The target is holo-[acyl-carrier-protein] synthase: MKLVHGIDLVEIASTERLLNEPKDHHLKRCFTPAEQLSAGTGFERAAKLSGRFAAKEAVMKALGTGFGNGIGFLDIEVTTLQSGQPQITLFREAEKLANSYGISSWIVSTSHEAGFAVASVIGLGHDHRDDV

The starting binder is a nanobody, numbered sequentially along its chain: DVQLVESGGGLVQAGGSLRLSCAASGFTVLFYEMYWGRQAPGKGREWVSGISLLSGSTAYASSVKGRFTISRDNAKNTLYLQMNNLKPEDTALYYCARGDYGPGSTFYWGQGTQVTVSS

Modelled complex:
């Protein structure tokens, strides 16, 4: 079994600044349409988006990517299961990198408190050479 | 309208310290991946350090890890590089850059500030 872990912390006020920009192109650079919609429009929106951003950063850390390594924030999508639990889907270069490590599934937990959002991610996979 | 202005370079003896600054205008540094790079005479450009948008996660080249610290001041829209325990091989033109990613990505670069480390 192969296991990778990442964690990240985001100050919610930073996300509030992003949301207050006159144009929303930074929002679109960082979050998929589904992520934007499911964060809602209420007072919790910045905290939810901060948790999703932290989850994306945590995935990048878990994969050990170098800074500027061609993986973008839109290559990682954090969706919500029917239970309300977050779930990670990878695309494009992020998916290719995870596959190269043999990582096939992700577990994510997010929380927010005291002006910060945190995300912890675990990537799980199977090493075929040790697969007996 | 996008400008990056580096400062804080100079001549310093080996083992010394310098703090470089990069004043940004025309954009908000919090919303971009930001970098320090360097170029020694007769050599290619070398990535030194980076800081991610929003969360501020940092990364360093192995040659500078433990000695250099990247940071930003969002209120001043300014990027910093604290350089400690400087070595002659750190001698280079240091520049900051604003990254972008995806197809057709472009970097904005400053003019740079010279750091010279004497032995």
């Amino acid at each position: 079994m192969k296991l990778v872990h990442g964690i990240d912390l985001v100050e919610i006020a930073s996300t509030e600044r992003l949301l207050n920009e006159p144009k929303d192109h930074h929002l679109k650079r960082c979050f998929t349409p589904a992520e934007q919609l499911s964060a809602g429009t209420g007072f919790e929106r910045a905290a939810k988006l901060s948790g999703r951003f932290a989850a994306k950063e945590a995935v990048m850390k878990a994969l050990g990517t170098g800074f500027g390594n061609g993986i973008g924030f839109l290559d990682i999508e954090v969706t919500t299961l029917q239970s309300g639990q977050p779930q990670i889907t990878l695309f494009r270069e992020a998916e290719k990198l995870a596959n190269s490590y043999g990582i096939s599934s992700w577990i994510v937990s997010t929380s927010h408190e005291a002006g910060f959002a945190v995300a912890s991610v675990i990537g799980l996979g199977h090493d075929h050479r040790d697969d007996v | 309208d996008v400008q990056l202005v580096e400062s804080g370079g100079g001549l310093v003896q080996a083992g010394g310290s310098l703090r470089l600054s990069c004043a940004a205008s025309g954009f908000t540094v919090l919303f971009y991946e930001m970098y320090w790079g360097r170029q020694a005479p007769g050599k290619g450009r070398e990535w030194v350090s980076g800081i991610s948008l929003l969360s501020g996660s940092t990364a360093y080249a192995s040659s500078v890890k433990g000695r250099f610290t990247i940071s930003r001041d969002n209120a001043k829209n300014t990027l910093y590089l604290q350089m400690n325990n400087l070595k002659p091989e750190d001698t280079a033109l240091y520049y900051c850059a604003r990254g972008d990613y995806g197809p057709g990505s472009t970097f904005y670069w400053g003019q740079g500030t010279q750091v010279t480390v004497s032995s």

All structures and binding effects described here are computed predictions rather than measurements.

The first trial, E33M/L54I/S55I, underperforms the starting design in silico. Originally, binder E33 lies against target F67, binder L54 rests among target S14, L18 and F53, and binder S55 grazes a patch including target D8 and E57. The variant cannot be placed reliably, so its contacts are unknown, although adjacent β-branched isoleucines may fit poorly in CDR2. The starting design remains the reference, the best design so far and the basis for the next trial.

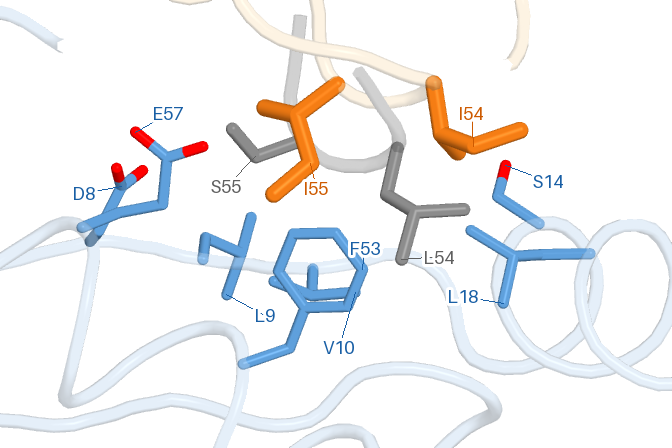
S55I and L54I near target D8, L18 and F53, with old side chains gray, new ones orange and target residues blue. In every panel, a dashed line is a polar contact in that particular model; the text follows the consensus of the predictions, so the two can differ.

Y101R, in CDR3, is predicted to improve binding. The tyrosine lies against target G72, whereas the arginine reaches target M60 and F73. Its long, flexible side chain probably lets it settle along hydrophobic groups that the rigid ring misses. R101 is carried forward.

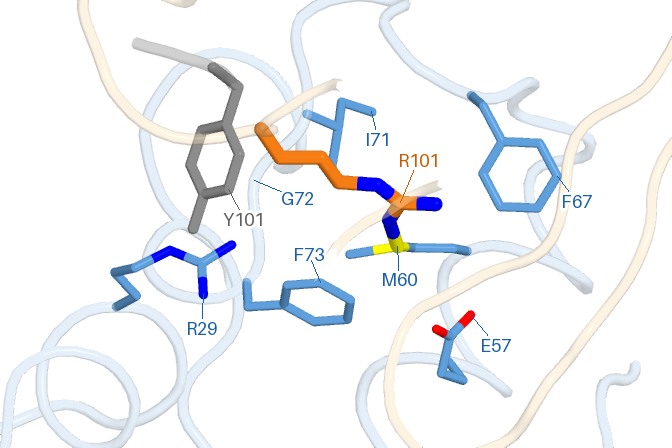
Y101R beside target M60, G72 and F73.

The next trial, L53R/L54F/R101T, is expected to reduce affinity sharply. In the reference, the CDR2 leucines cover a largely hydrophobic surface that includes target L18, F53 and F73. No dependable pose emerges for the variant. A buried charge at 53, crowding at 54 and lost reach at 101 are all plausible causes.

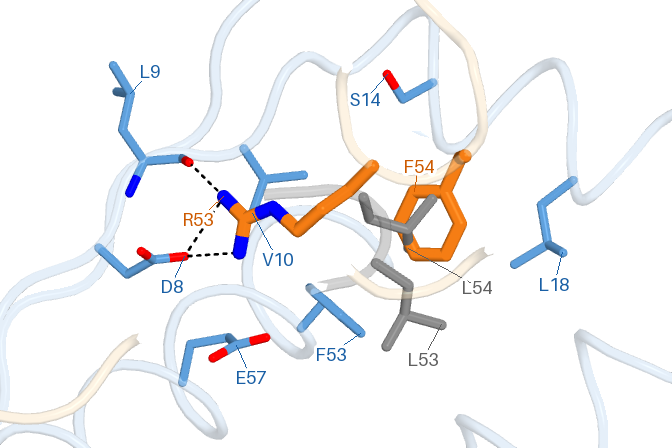
L53R and L54F near target S14, L18 and F53.

F31L/Y32S/R101Y underperforms the reference by a wide margin in silico. In CDR1, binder F31 meets target R17, L18, E21 and H26, but leucine retains only L18, and serine at 32 gives up the tyrosine's packing with target H26 and R29. Binder Y101 finds target R29, C30 and F73. Since the penalty exceeds the earlier gain from Y101R, shrinking the CDR1 aromatics probably adds to it.

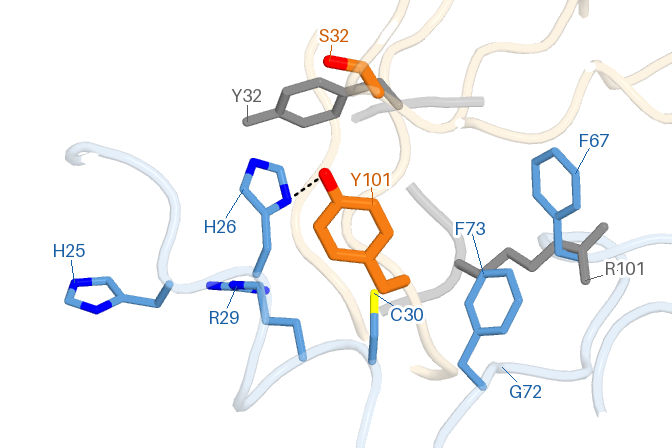
R101Y and Y32S with target H26, R29, C30 and F73.

T28E/Y35F/D100W is expected to enhance affinity and becomes the reference. Binder T28 only brushes target R17, while glutamate forms a salt bridge with it, despite the like charge of target E21 nearby. Binder position 35 stays against target F67. In CDR3, W100 trades the aspartate's salt bridge to target R29 for packing across target H26, R29 and C30, and some CDR1 contacts with target R17 and R29 lapse. The broad indole and the new charge pair may both help, but their contributions cannot be separated.

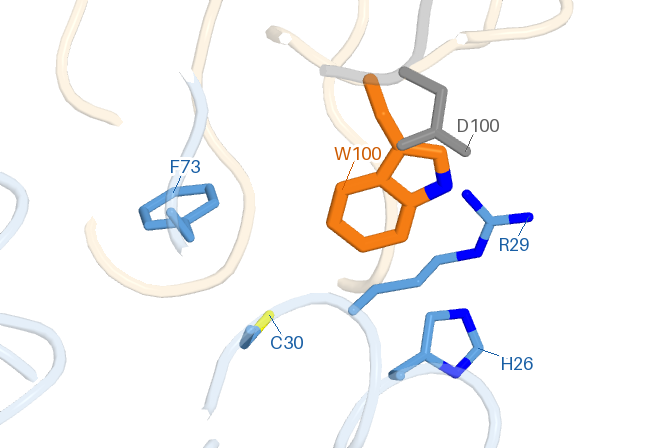
D100W among target H26, R29, C30 and F73.

With E28P/R101N/G102Q, binding is predicted to be severely impaired. Proline removes the salt bridge to target R17. Binder R101, which in the current reference pairs with target E57 and lies along target M60 and F67, gives way to an asparagine that hydrogen-bonds to the backbone of target G68 and I71. Binder Q102 finds no stable partner. The new neutral interactions seem a poor exchange for the lost charge pairs.

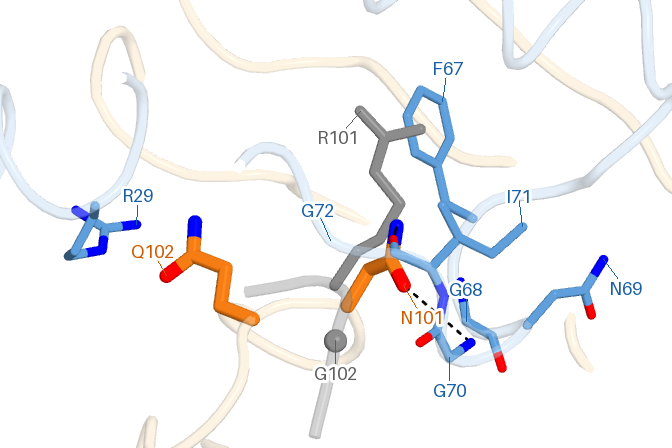
R101N and G102Q beside target F67, G68 and I71.

Y32S/E33R/G102Q greatly underperforms in silico. Binder R33 exchanges the glutamate's packing with target F67 and F73 for salt bridges to target D8 and E57, while approaching the positive target K61. Serine at 32 loses the hydrogen bond and packing with target H26, and binder Q102 hardly engages. The whole nanobody sits differently, suggesting that the new salt bridges come at the expense of the original fit.

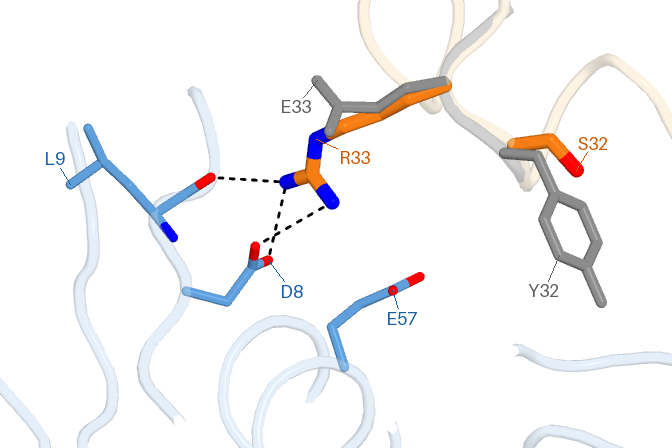
E33R and Y32S with target D8, L9 and E57, the old binder superimposed on the new pose.

The CDR2 trial G50L/I51V/A59F outperforms the reference in silico, and all three changes are kept. Leucine at 50 packs against target F67, which glycine scarcely reaches. Binder position 59 shifts from target F67 to target M60 and K61, whose aliphatic stretches suit a phenyl ring. Binder V51 has no persistent contact, and binder R101 leaves target F67. Better filling of the space at 50 and 59 is a likely explanation, though neither change is tested alone.

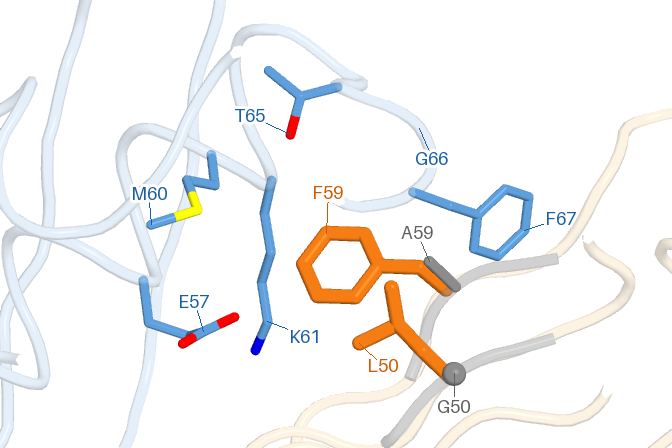
A59F and G50L near target M60, K61 and F67.

A large reduction in affinity is expected from E33W/S57T/G102I. Locally, little seems amiss: binder W33 still meets target F73, binder T57 preserves the hydrogen bonds to target D8 and K61, and binder I102 gains target R29. Elsewhere, however, binder F59 loses target M60 and K61, and binder L53 loses target C30. The added bulk may displace neighbouring side chains, a cost that new hydrogen bonds from binder R101 apparently cannot offset.

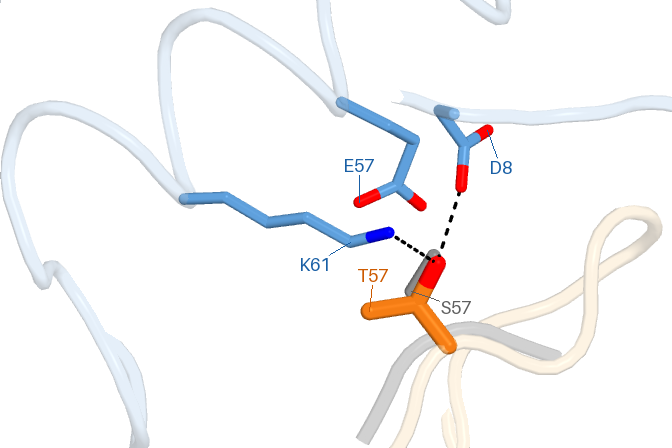
S57T beside target D8, E57 and K61.

R101Y, tested alone, is predicted to impair binding substantially. The arginine's salt bridge to target E57 and its packing with target M60 disappear, and the tyrosine only skims target F67, I71 and G72. Binder E33, L53 and W100 also shed contacts. The gap between these residues is wider than in the starting design, suggesting that the remodelled interface depends more heavily on arginine.

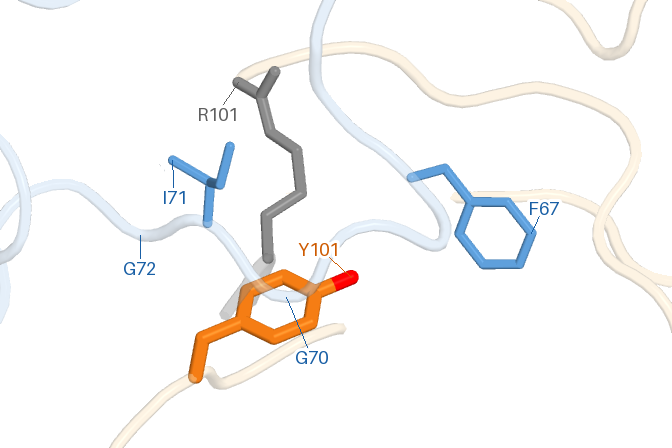
R101Y near target F67, I71 and G72, with the old binder overlaid on the new pose.

In silico, L30T/L53Y/L54F markedly underperforms the reference. Binder position 30 is peripheral with either residue. Binder F54 spreads over more of the target, adding V10 and T15 among others, but binder Y53 abandons the leucine's site at target C30, F53 and F73 for target L18. The salt bridge from binder E28 to target R17 also breaks. The rings may be too large to share a surface that accommodates the leucines.

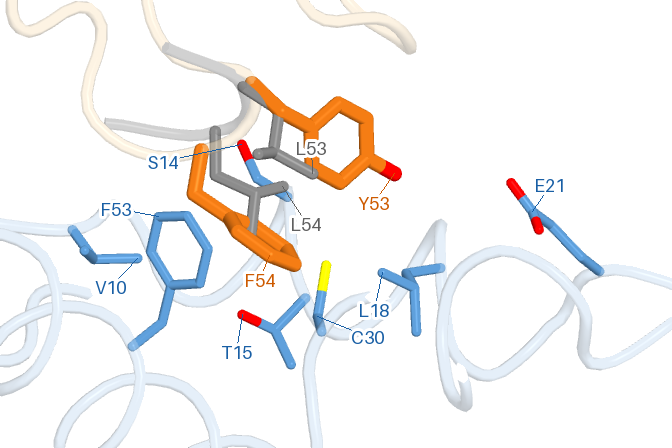
L54F and L53Y among target V10, L18, C30 and F53.

L50G/F59A/W100T is expected to reduce affinity considerably. The reversions at 50 and 59 remove the leucine from target F67 and the phenyl ring from target M60 and K61. Where binder W100 spans target H26, R29, C30 and F73, threonine reaches only R29. Each change shrinks a side chain, so lost hydrophobic coverage is the probable cause.

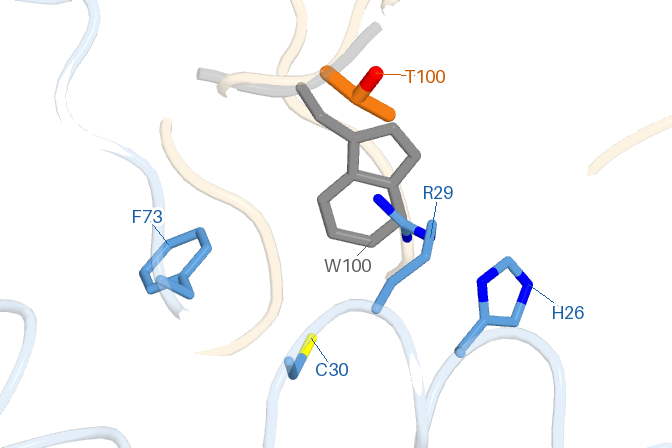
W100T with target H26, R29, C30 and F73.

For L50S/L53R/W100Y, the prediction is strongly impaired binding. The replaced residues cover much of the nonpolar surface around target C30, F53, F67 and F73, and each replacement is more polar. The variant's pose is too uncertain to assign contacts. This also happens in the earlier trial containing L53R, which casts suspicion on a charge there without isolating it.

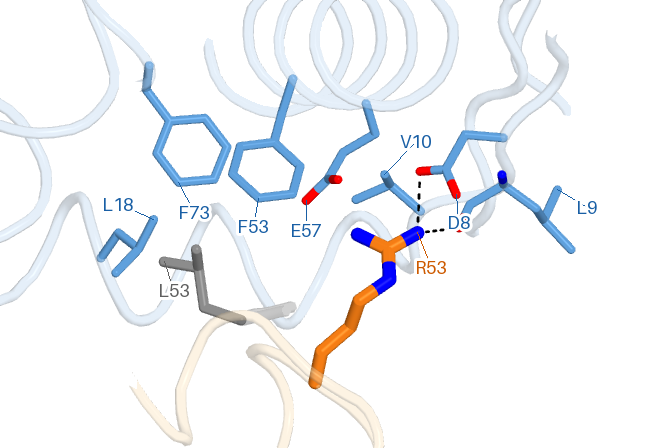
L53R near target F53, E57 and F73.

The single change R101F heavily underperforms in silico. Phenylalanine settles against target F67 and G68 instead of engaging target E57 and M60. Binder W47 loses target F67, and binder W100 loses target H26 and C30, although binder F59 gains some packing. As with tyrosine, a neutral ring appears unable to replace arginine's combination of reach and charge.

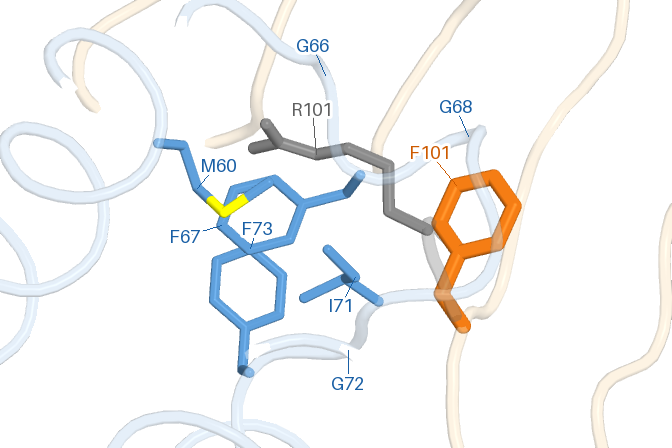
R101F beside target M60, F67 and G68.

F59A/W100D/R101Y, which restores three starting residues, is predicted to impair binding greatly. Binder D100 recovers its salt bridge to target R29 but forfeits the tryptophan's packing. Binder A59 no longer reaches target M60 or K61, and binder Y101 returns to target G72, leaving target E57 without its arginine partner. The recovered charge pair appears insufficient to cover these losses, and the reference stands.

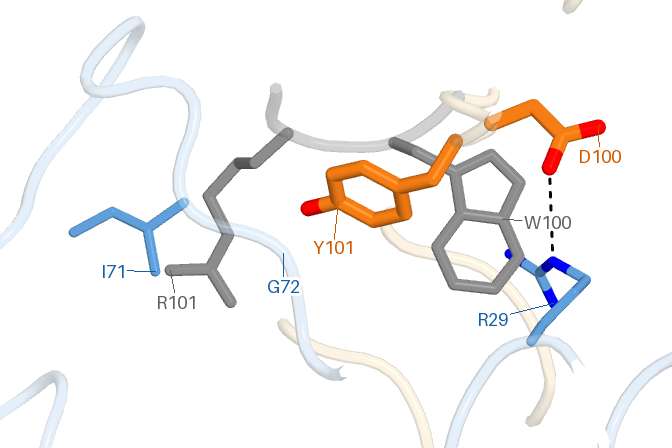
R101Y and W100D with target R29, I71 and G72, the old binder aligned to the new pose.

The best design overall carries T28E/Y35F/G50L/I51V/A59F/D100W/Y101R and far outperforms the starting nanobody in silico, with a confidently modelled interface. Its sequence is: DVQLVESGGGLVQAGGSLRLSCAASGFEVLFYEMFWGRQAPGKGREWVSLVSLLSGSTFYASSVKGRFTISRDNAKNTLYLQMNNLKPEDTALYYCARGWRGPGSTFYWGQGTQVTVSS

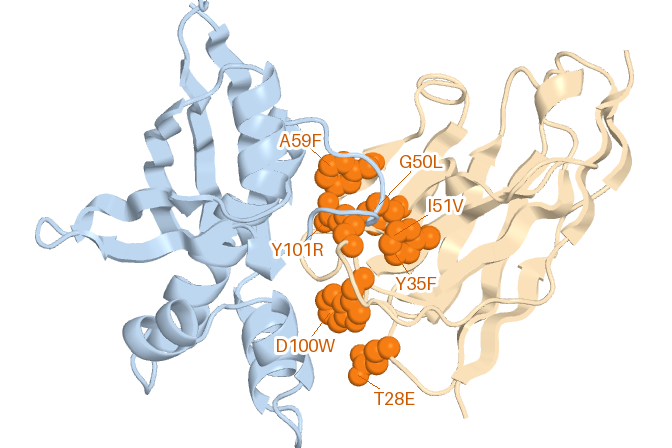
The final complex, with the target pale blue, the binder pale orange and side chains that differ from the start as orange spheres.

For this target, the predictions favor well-fitted hydrophobic packing supported by specific polar contacts. In the binder's CDR3, they prefer a broad tryptophan at 100, across target H26, R29, C30 and F73, and arginine at 101, reaching target E57 and M60. Only the preference at 101 rests on single changes. In CDR2, they favor leucines at 53 and 54 around target F53, and phenylalanine at 59 against target M60 and K61. Small polar serines at binder positions 52, 55 and 57 supply hydrogen bonds to the charged patch of target D8, E57 and K61, while hydrophobic binder F35, W47 and L50 gather around target F67. In CDR1, the favored pattern is aromatics at 31 and 32 against target H26, with an acid at 28 opposite target R17.

The predictions argue against aromatic replacements for binder R101, and against combinations that put charge at 53, rings at 53 and 54, or bulkier residues at 33 and 102. They likewise disfavor combinations that shrink the binder's packing side chains at 31, 32, 50, 59 and 100.